Designing a minibinder for a Ktedonobacter ribonuclease

The site on this ribonuclease from Ktedonobacter sp. poses a mixed chemical problem. A strand offers backbone hydrogen bonds, and the helices beside it set aromatic and aliphatic side chains among hydroxyls and charges. A binder has to cover the greasy parts without leaving polar groups buried and unpaired.

The target sequence: MQSPPVASTSKQLAQARIVLGVAGKDDYFGPLVISALYVDAWAEAQFSMLELHDMALLSDDLMLAKSEKIKAICAHALVIIGPTNYNKAYETTHSQESMLAWGNVRAIVNILDKATCNIVVAHQPGDVSIVETALAKKGRQVMLKQETDTRMDIALTAATVLAQAEYVQCLDQLAQRIGQSLPKEVSDEMMIKVGREIVVRGGKNALAEVAKLHFEVTKAILQIEGSNA

The starting binder, 85 residues long: RRRRLSDDDDYFLWVKKDDDDDDDVAVLLFVDDFDGDLDLIAAGKATKKKDGNITEYYLPSDTGKSIITITVRETDDNIEIEVEE

Computed backbone of the complex, before any changes:
């Protein structure tokens, strides 16, 4: 006759969490960008269908298109530290890790204003003591987990795509403002050439508005190293 | 030129003791602008003075032509920050 249906097993629900991403950290030109996503099991399933697993093959246009879908899937936040503010902060702290921590705190708080969550996952949390101290002062304590392998959590990849898309848009806006292309992922020789063109047009101040000056390439652009009489 | 920040404002004040100078601190004050950018309104090495529930930080402005004073007042219920240049 008919067979009885097979009883389904209980499925463990994915734990809701805030997931942080970063872009521009290793890029000479452009801002530092931090992203945050509020991720539950439904969002994870949606991310799996976006084919995010190989970011190195995503064109800028495809990255932007996927980031728009990510924004539609879940609550999100973006924090941008532009080159001018980046350079001022770096001259005070000499620590990119401190800037990551400040951006992460702001992004976490932006999500916590929209959602209840006590878990944060980050690949690059910055200075964890800064993050924990700042959140405790705001009454917003969370458990911060560092995940060193982004392949273990598709939501970390999604957060990176969101941050990278914003980085690309910001870089284009800076390029339009100064009337000159600002390359990413190029040789030091190309960065030096572009940096020198910027300095010829608008001096060290123009460079500071578009580039992270603590990078070693700045010395070559400004011709500081190896000079002597 | 005076700006007042309260518990309801979105700000981030960071202070770190300088390892090479025990009497001075490094100070950053960020505020959130309307576009989601963090606006850095004070940055640098500062002299710290504390008197009870009031802490003051003195640092040179970006141009070096004036002194920025950050005053932090802690009460039982809130924290108030004033920035003067």
């Amino acid at each position: 006759m008919q067979s009885p249906p097979v009883a389904s097993t209980s499925k463990q629900l994915a734990q809701a969490r805030i997931v942080l991403g970063v872009a521009g950290k290793d890029d000479y030109f452009g801002p530092l960008v931090i992203s945050a996503l509020y991720v539950d099991a439904w969002a994870e399933a949606q991310f799996s269908m976006l084919e995010l697993h190989d970011m190195a093959l995503l064109s800028d246009d495809l990255m932007l298109a996927k980031s728009e879908k990510i924004k539609a899937i879940c609550a999100h936040a973006l924090v941008i530290i532009g080159p001018t503010n980046y350079n001022k902060a770096y001259e005070t702290t000499h620590s990119q890790e401190s800037m990551l921590a400040w951006g992460n705190v702001r992004a976490i708080v932006n999500i916590l204003d929209k959602a209840t969550c006590n878990i944060v996952v980050a690949h690059q949390p910055g200075d964890v003591s800064i993050v924990e101290t700042a959140l405790a002062k705001k009454g917003r304590q969370v458990m911060l987990k560092q995940e060193t392998d982004t392949r273990m959590d598709i939501a970390l990849t999604a957060a990176t795509v969101l941050a990278q898309a914003e980085y690309v848009q910001c870089l284009d806006q800076l390029a339009q403002r100064i009337g000159q292309s600002l390359p990413k992922e190029v040789s030091d020789e190309m960065m030096i050439k572009v940096g020198r063109e910027i300095v010829v047009r608008g001096g060290k101040n123009a460079l500071a508005e578009v580039a992270k000056l603590h990078f070693e390439v700045t010395k070559a652009i400004l011709q500081i190293e190896g000079s002597n009489a | 030129r005076r700006r007042r920040l309260s518990d309801d404002d979105d700000y981030f004040l960071w202070v770190k003791k300088d390892d090479d100078d025990d009497d001075d601190v490094a100070v950053l004050l960020f505020v959130d602008d309307f576009d989601g950018d963090l606006d850095l309104i004070a940055a640098g090495k500062a002299t710290k003075k504390k008197d009870g529930n009031i802490t003051e930080y003195y640092l040179p402005s970006d141009t070096g032509k004036s002194i920025i004073t950050i005053t932090v007042r802690e009460t039982d219920d809130n924290i108030e920050i004033e920035v003067e240049e």

All structures and binding effects here are computed, not measured. The binder lays its strands against the target, with F12, W14, L28 and F30 around the target's W102, and L38 and L40 toward the target's V79 and N85. Throughout, residues numbered 78 and above are the target's, and lower numbers are the binder's. Each round changes the best design so far, which I call the template.

Round 1. With K16E and A26K, the binder is predicted to grip the target better. On the third strand, alanine only grazes the target's T92, whereas the longer lysine lies against it. Position 16, on the second strand, has no lasting contact either way. The added packing may explain the gain, but the two effects cannot be separated. Both changes enter the template.

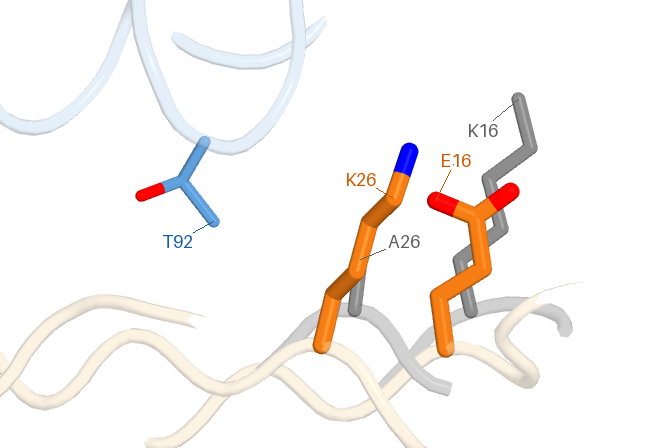
A26K and K16E near the target's T92, with old side chains in gray, new ones in orange and target residues in blue. Each close-up shows one of several predicted models, with close polar atoms joined by dashes; the discussion ignores those that don't recur across predictions.

Round 2. It seems from the predictions that L28K, D39T and D62E together are very unfavorable to binding. The variant cannot be placed reliably on the target. In the template, L28 sits against A89, T92 and W102, D39 skims N85, and the loop residue D62 forms a salt bridge with K88. Burying a lysine's charge is the obvious suspect, though it is not tested alone.

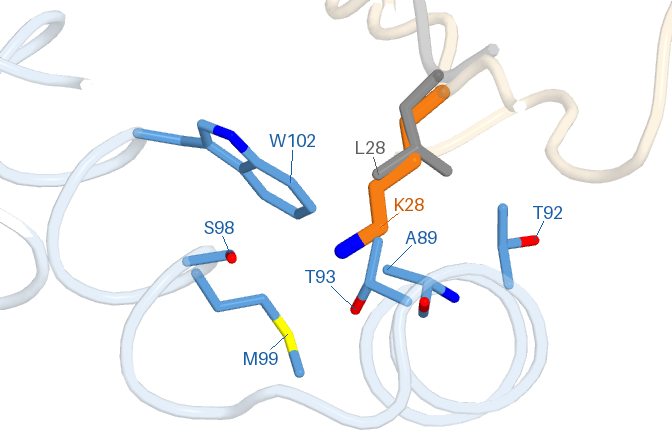
L28K laid onto the earlier pose, among target residues including A89, T92 and W102.

Round 3. The variant with L28K, D37W and D62E is expected to associate far less readily than the template. Again no dependable complex emerges. D37, on the fourth strand, only brushes I80 beforehand. This round and the previous one share both L28K and D62E, so a disturbed bridge to K88 remains possible alongside the buried charge.

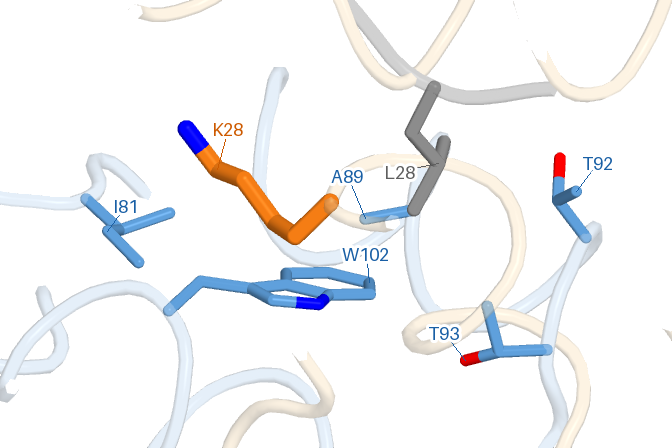
L28K laid onto the earlier pose, with the target's I81, A89, T92, T93 and W102.

Round 4. With L40W, the modelled grip is worse. Leucine on the fourth strand fits against N85, K88 and A89, and with tryptophan the binder's position becomes uncertain. I infer that this helical surface leaves too little room for a large ring.

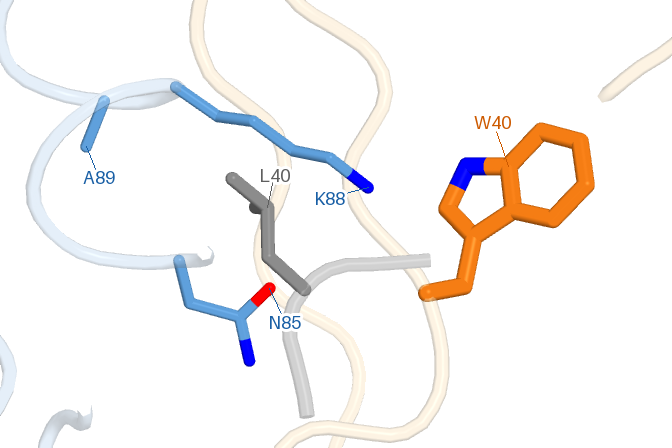
L40W beside the target's N85, K88 and A89.

Round 5. A43T, placed in the template, is predicted to be strongly favorable to binding. Alanine on the fourth strand hardly reaches K88 and T92. Threonine rests against K88 and hydrogen-bonds to T92, so one small side chain seems to supply both packing and a polar partner. Elsewhere, the binder's W14 trades T93 for A101 and V105, and F12 takes over from D10 in leaning on R106. T43 is carried forward.

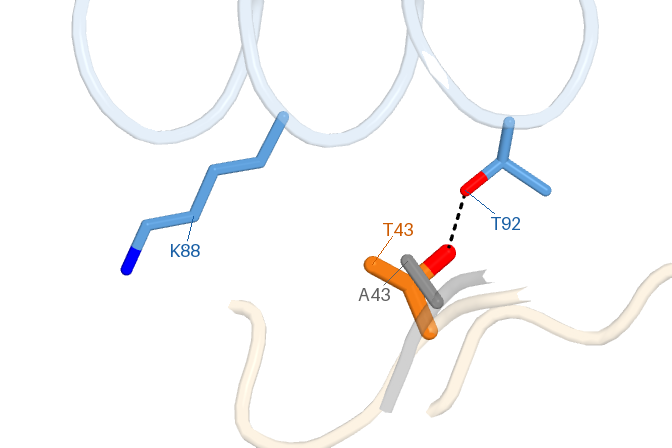
A43T beside the target's K88 and T92.

Round 6. The D10N, F30I and T43V variant is computed to associate far less readily than the template. It has no trustworthy placement. Valine keeps threonine's shape but lacks the hydroxyl that bonds to T92, isoleucine removes a ring from W102, and asparagine neutralizes the loop's salt bridge to R106. The blame cannot be divided among them.

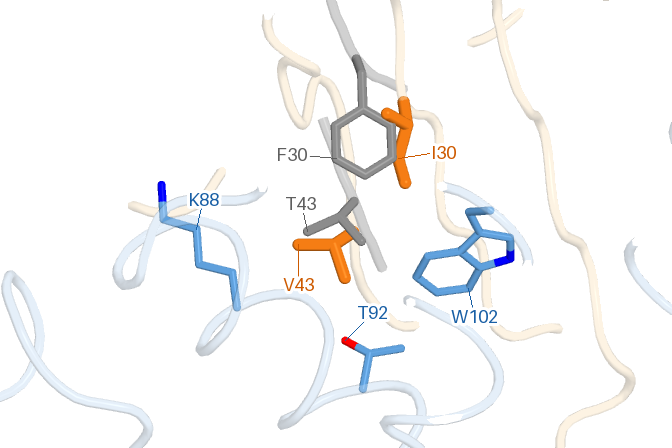
T43V and F30I with the target's K88, T92 and W102.

Round 7. With F12A, the predicted grip is far worse. Phenylalanine on the second strand covers W102, V105 and R106, and without it the model finds no convincing complex. A methyl group presumably gives up that coverage and offers nothing in exchange.

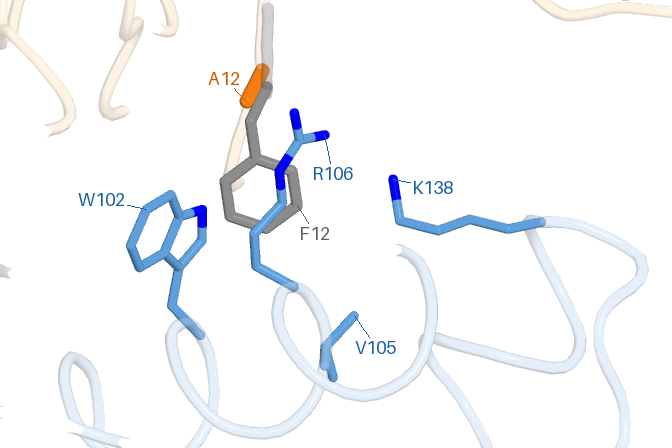
F12A with the target's W102, V105, R106 and K138.

Round 8. W14F, K26A and L40F together seem, in the model, very unfavorable to binding. The docking becomes unreliable. They shrink the ring that spans A101, W102, V105, I130 and A134, withdraw the lysine from T92, and put an aromatic against the helix carrying N85. That last change echoes L40W, but nothing here isolates it.

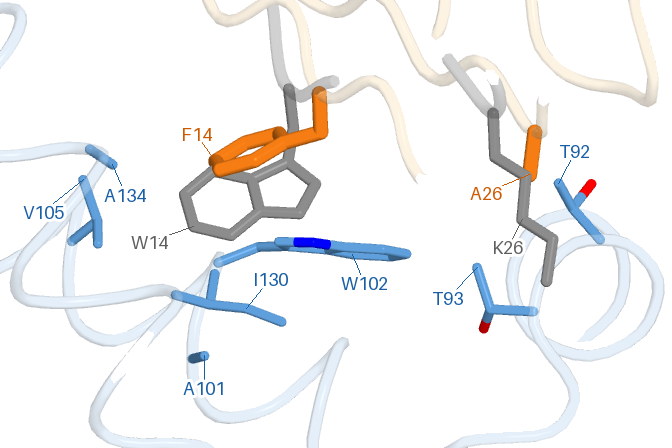
W14F and K26A with target residues including T92, W102, V105, I130 and A134.

Round 9. The variant carrying E16A, K26E and D39F is expected to associate far less readily than the template. No clear binding arrangement survives. By now E16 has a hydrogen bond to S98, which alanine cannot make. The charge next to T92 is also reversed, and a bulky ring replaces an aspartate at the edge of N85. Any of these could contribute.

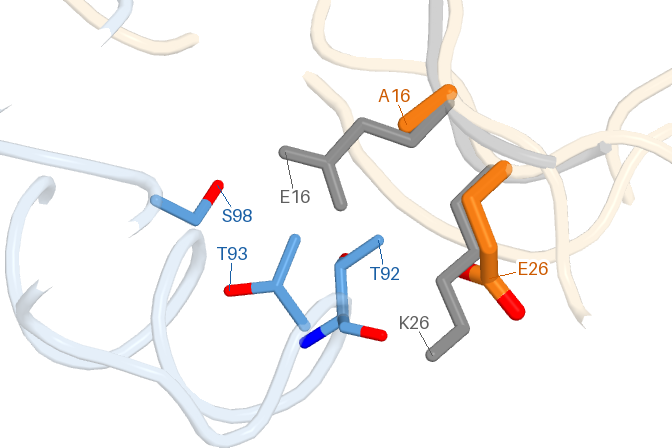
K26E and E16A laid onto the earlier pose, near the target's T92, T93 and S98.

Round 10. With D32Q, the binder is predicted to grip better. Aspartate on the third strand makes a salt bridge with R106. Glutamine lies along that arginine and hydrogen-bonds to it, to N110 and to the backbone of L78. A longer amide that both donates and accepts apparently suits this junction of helix and strand better than a short acid. D37 also settles against I80, while F12 leaves V105. Q32 joins the template.

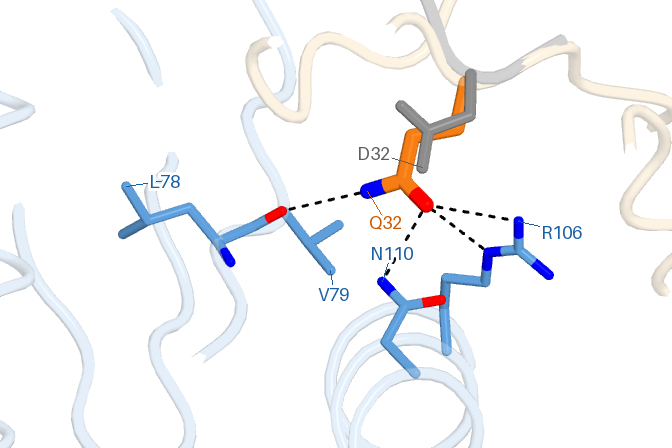
D32Q with the target's L78, V79, R106 and N110.

Round 11. The calculations suggest that W14L is very unfavorable to binding. Tryptophan reaches across A101, W102, V105, I130 and A134, but leucine keeps only W102, and the binder's F30 loses its own contact with W102. Being hydrophobic is apparently not enough here; the patch seems to need a broad, flat side chain.

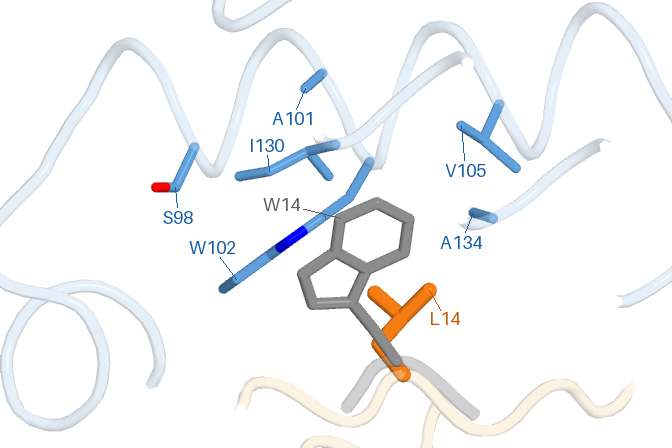
W14L with target residues including A101, W102, V105, I130 and A134.

Round 12. The D10N, F12D and D39N variant is predicted to associate more readily than the template. D12 gives up phenylalanine's contact with W102 and forms salt bridges with R106 and K138. N10 hydrogen-bonds to R106, where D10 no longer had a steady partner, and the backbone of Y11 does too, while Q32 loses its bond to that arginine. Position 39 still only skims N85, and E16 switches from S98 to T93. Unlike alanine in round 7, aspartate may repay the lost ring by pairing with nearby charges, although the credit belongs to the set. All three are kept.

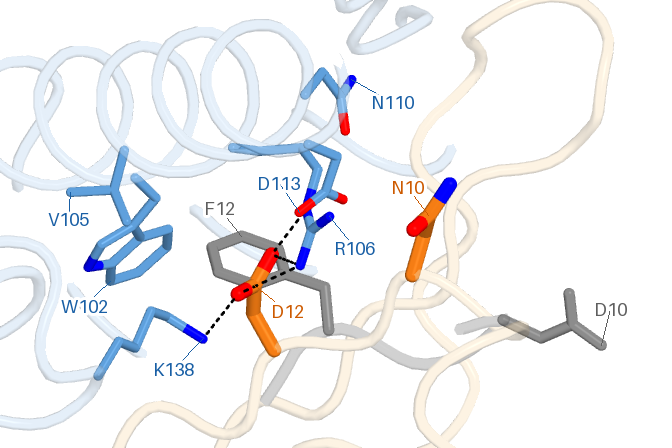
F12D and D10N with target residues including W102, R106 and K138.

Round 13. With L28V, the modelled grip is about the same. Valine holds on to T92 and W102 but falls short of A89. The backbone of G44 gains a hydrogen bond to T92, and E16 loses its bond to T93. A smaller nonpolar side chain seems adequate, and the template keeps L28.

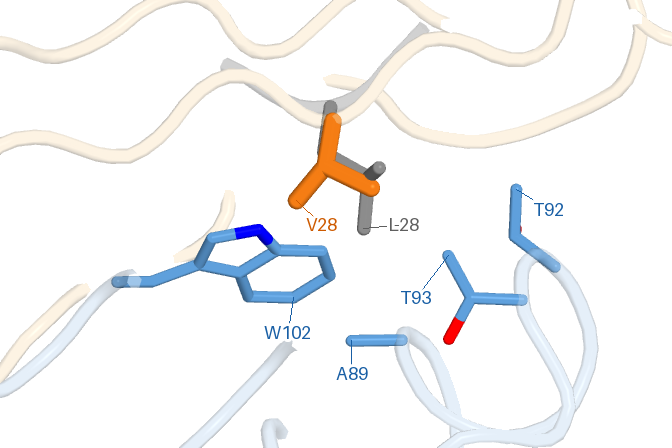
L28V with the target's A89, T92, T93 and W102.

Round 14. W14F and L28V together appear inconsequential for predicted binding. Phenylalanine touches W102, V105, I130 and A134 just as tryptophan does, and valine behaves as before. Since L28V alone is neutral, W14F seems to cost little, which supports an aromatic requirement at 14 and makes it a less likely culprit in round 8. Neither change is adopted.

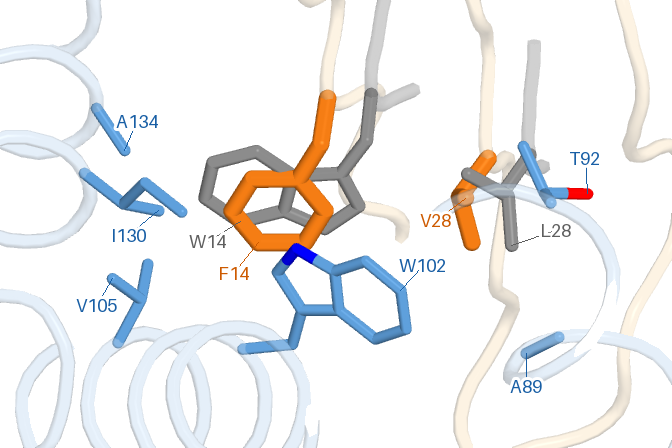
W14F and L28V with target residues including T92, W102, V105, I130 and A134.

Round 15. The L38F variant is computed to associate far less readily than the template. Leucine on the fourth strand nestles against V79 and I81, while its backbone bonds to I80 and N85. Phenylalanine lies against R106 and N110 instead, and the whole binder shifts. Backbone pairing persists, now with L78 and I80, but N10 and Y11 lose R106 and W14 loses I130. The ring probably does not fit where leucine sits.

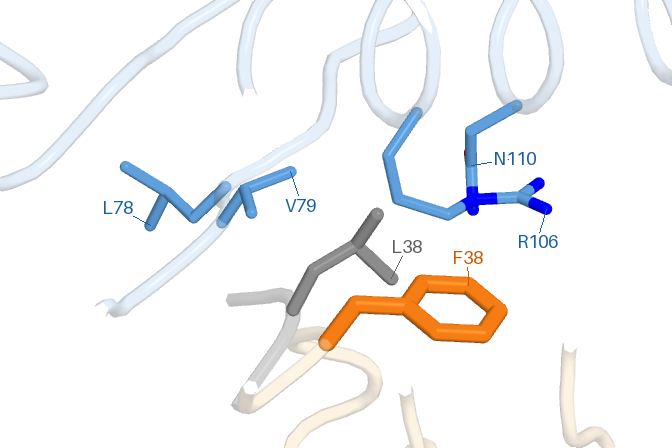
L38F with the target's L78, V79, R106 and N110, the old binder laid onto the new pose.

Round 16. With L5F, W14F and E16Q, the expected grip is about the same. Position 5, on the first strand, stays clear of the target, and F14 again covers the hydrophobic patch. Q16 merely grazes T93, so the glutamate's hydrogen bond looks dispensable, unless a new one from N39 to N85 compensates. The template is unchanged.

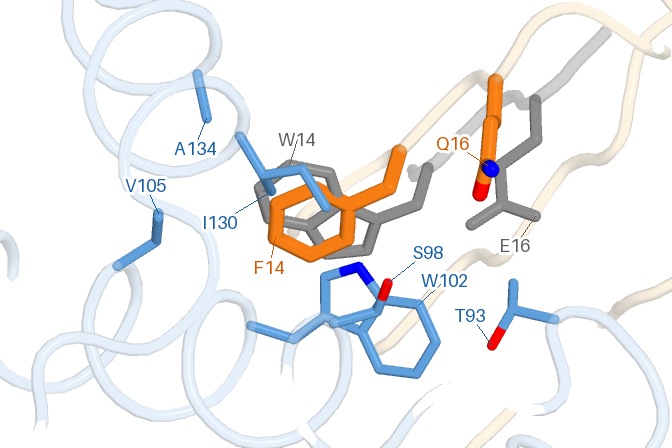
W14F and E16Q with target residues including T93, W102, V105, I130 and A134.

Round 17. D35E, D37S and G44S, placed in the template, are predicted to be unfavorable to binding. Serine at 37 largely loses the aspartate's contact with I80. The loop residue 35 stays marginal to I80, as does 44 to T92. The weaker packing may matter, but these small differences do not fully explain the result.

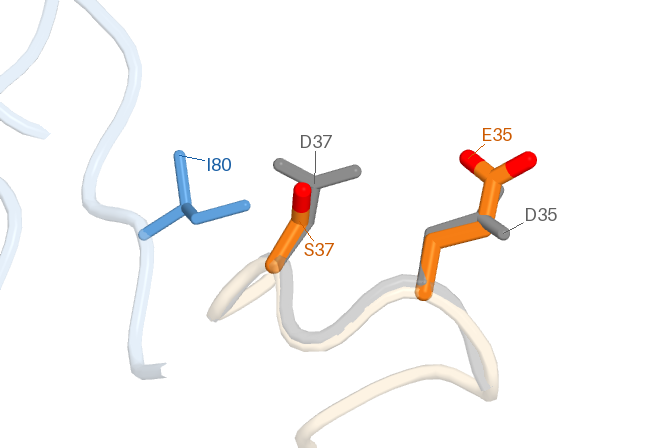
D37S and D35E near the target's I80.

Round 18. The N10Q, L38Q and G44H variant is expected to associate far less readily than the template. Its position on the target cannot be trusted. Glutamine at 38 would bring a polar amide to V79 and I81, my main suspect. However, the side chain bonding to R106 is also lengthened, and a ring replaces the glycine near T92.

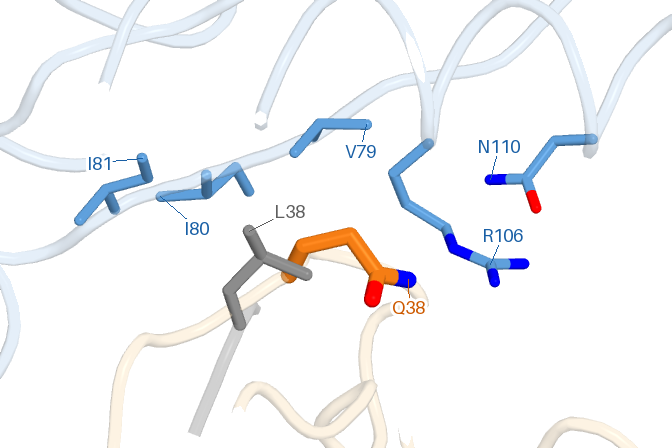
L38Q laid onto the earlier pose, with the target's V79, I80, I81, R106 and N110.

The best design overall comes from round 12 and carries D10N, F12D, K16E, A26K, D32Q, D39N and A43T. It is predicted to bind far better than the start, with a confidently modelled interface.

Its sequence: RRRRLSDDDNYDLWVEKDDDDDDDVKVLLFVQDFDGDLNLIATGKATKKKDGNITEYYLPSDTGKSIITITVRETDDNIEIEVEE

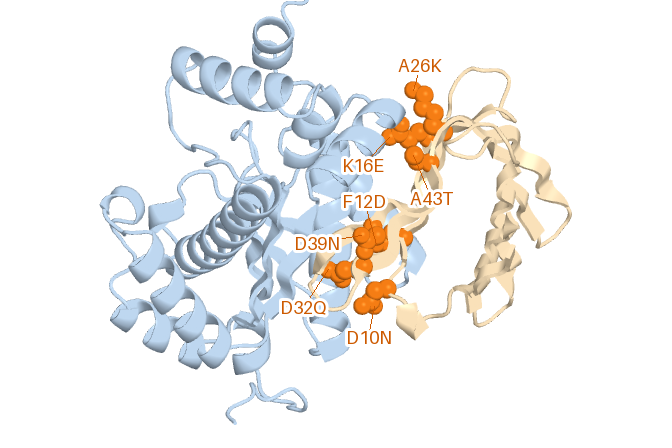
The final complex, with the target in pale blue, the binder in pale orange and side chains that differ from the start as orange spheres.

On this target, the predictions favor a hydrophobic center with well-matched polar edges. The center wants tryptophan or phenylalanine at binder position 14, over the target's W102, V105, I130 and A134, and leucine or valine at 28. F30 also meets W102, though it is never changed alone. Leucines at 38 and 40 suit the surface from V79 to A89, where the backbones of the binder's G36 and L38 pair with the target's I80.

At the edges, the predictions favor threonine at 43 for the target's T92, and glutamine at 32 for L78 and N110. Aspartate at 12 with asparagine at 10 suits the basic patch of R106 and K138, and lysine at 26 adds contact with T92, though these gains come only in combinations. The clearest things to avoid are alanine at 12, leucine at 14, and large rings at 38 or 40. Lysine at 28, glutamine at 38 and loss of the hydroxyl at 43 also look unfavorable, but each is seen only alongside other changes.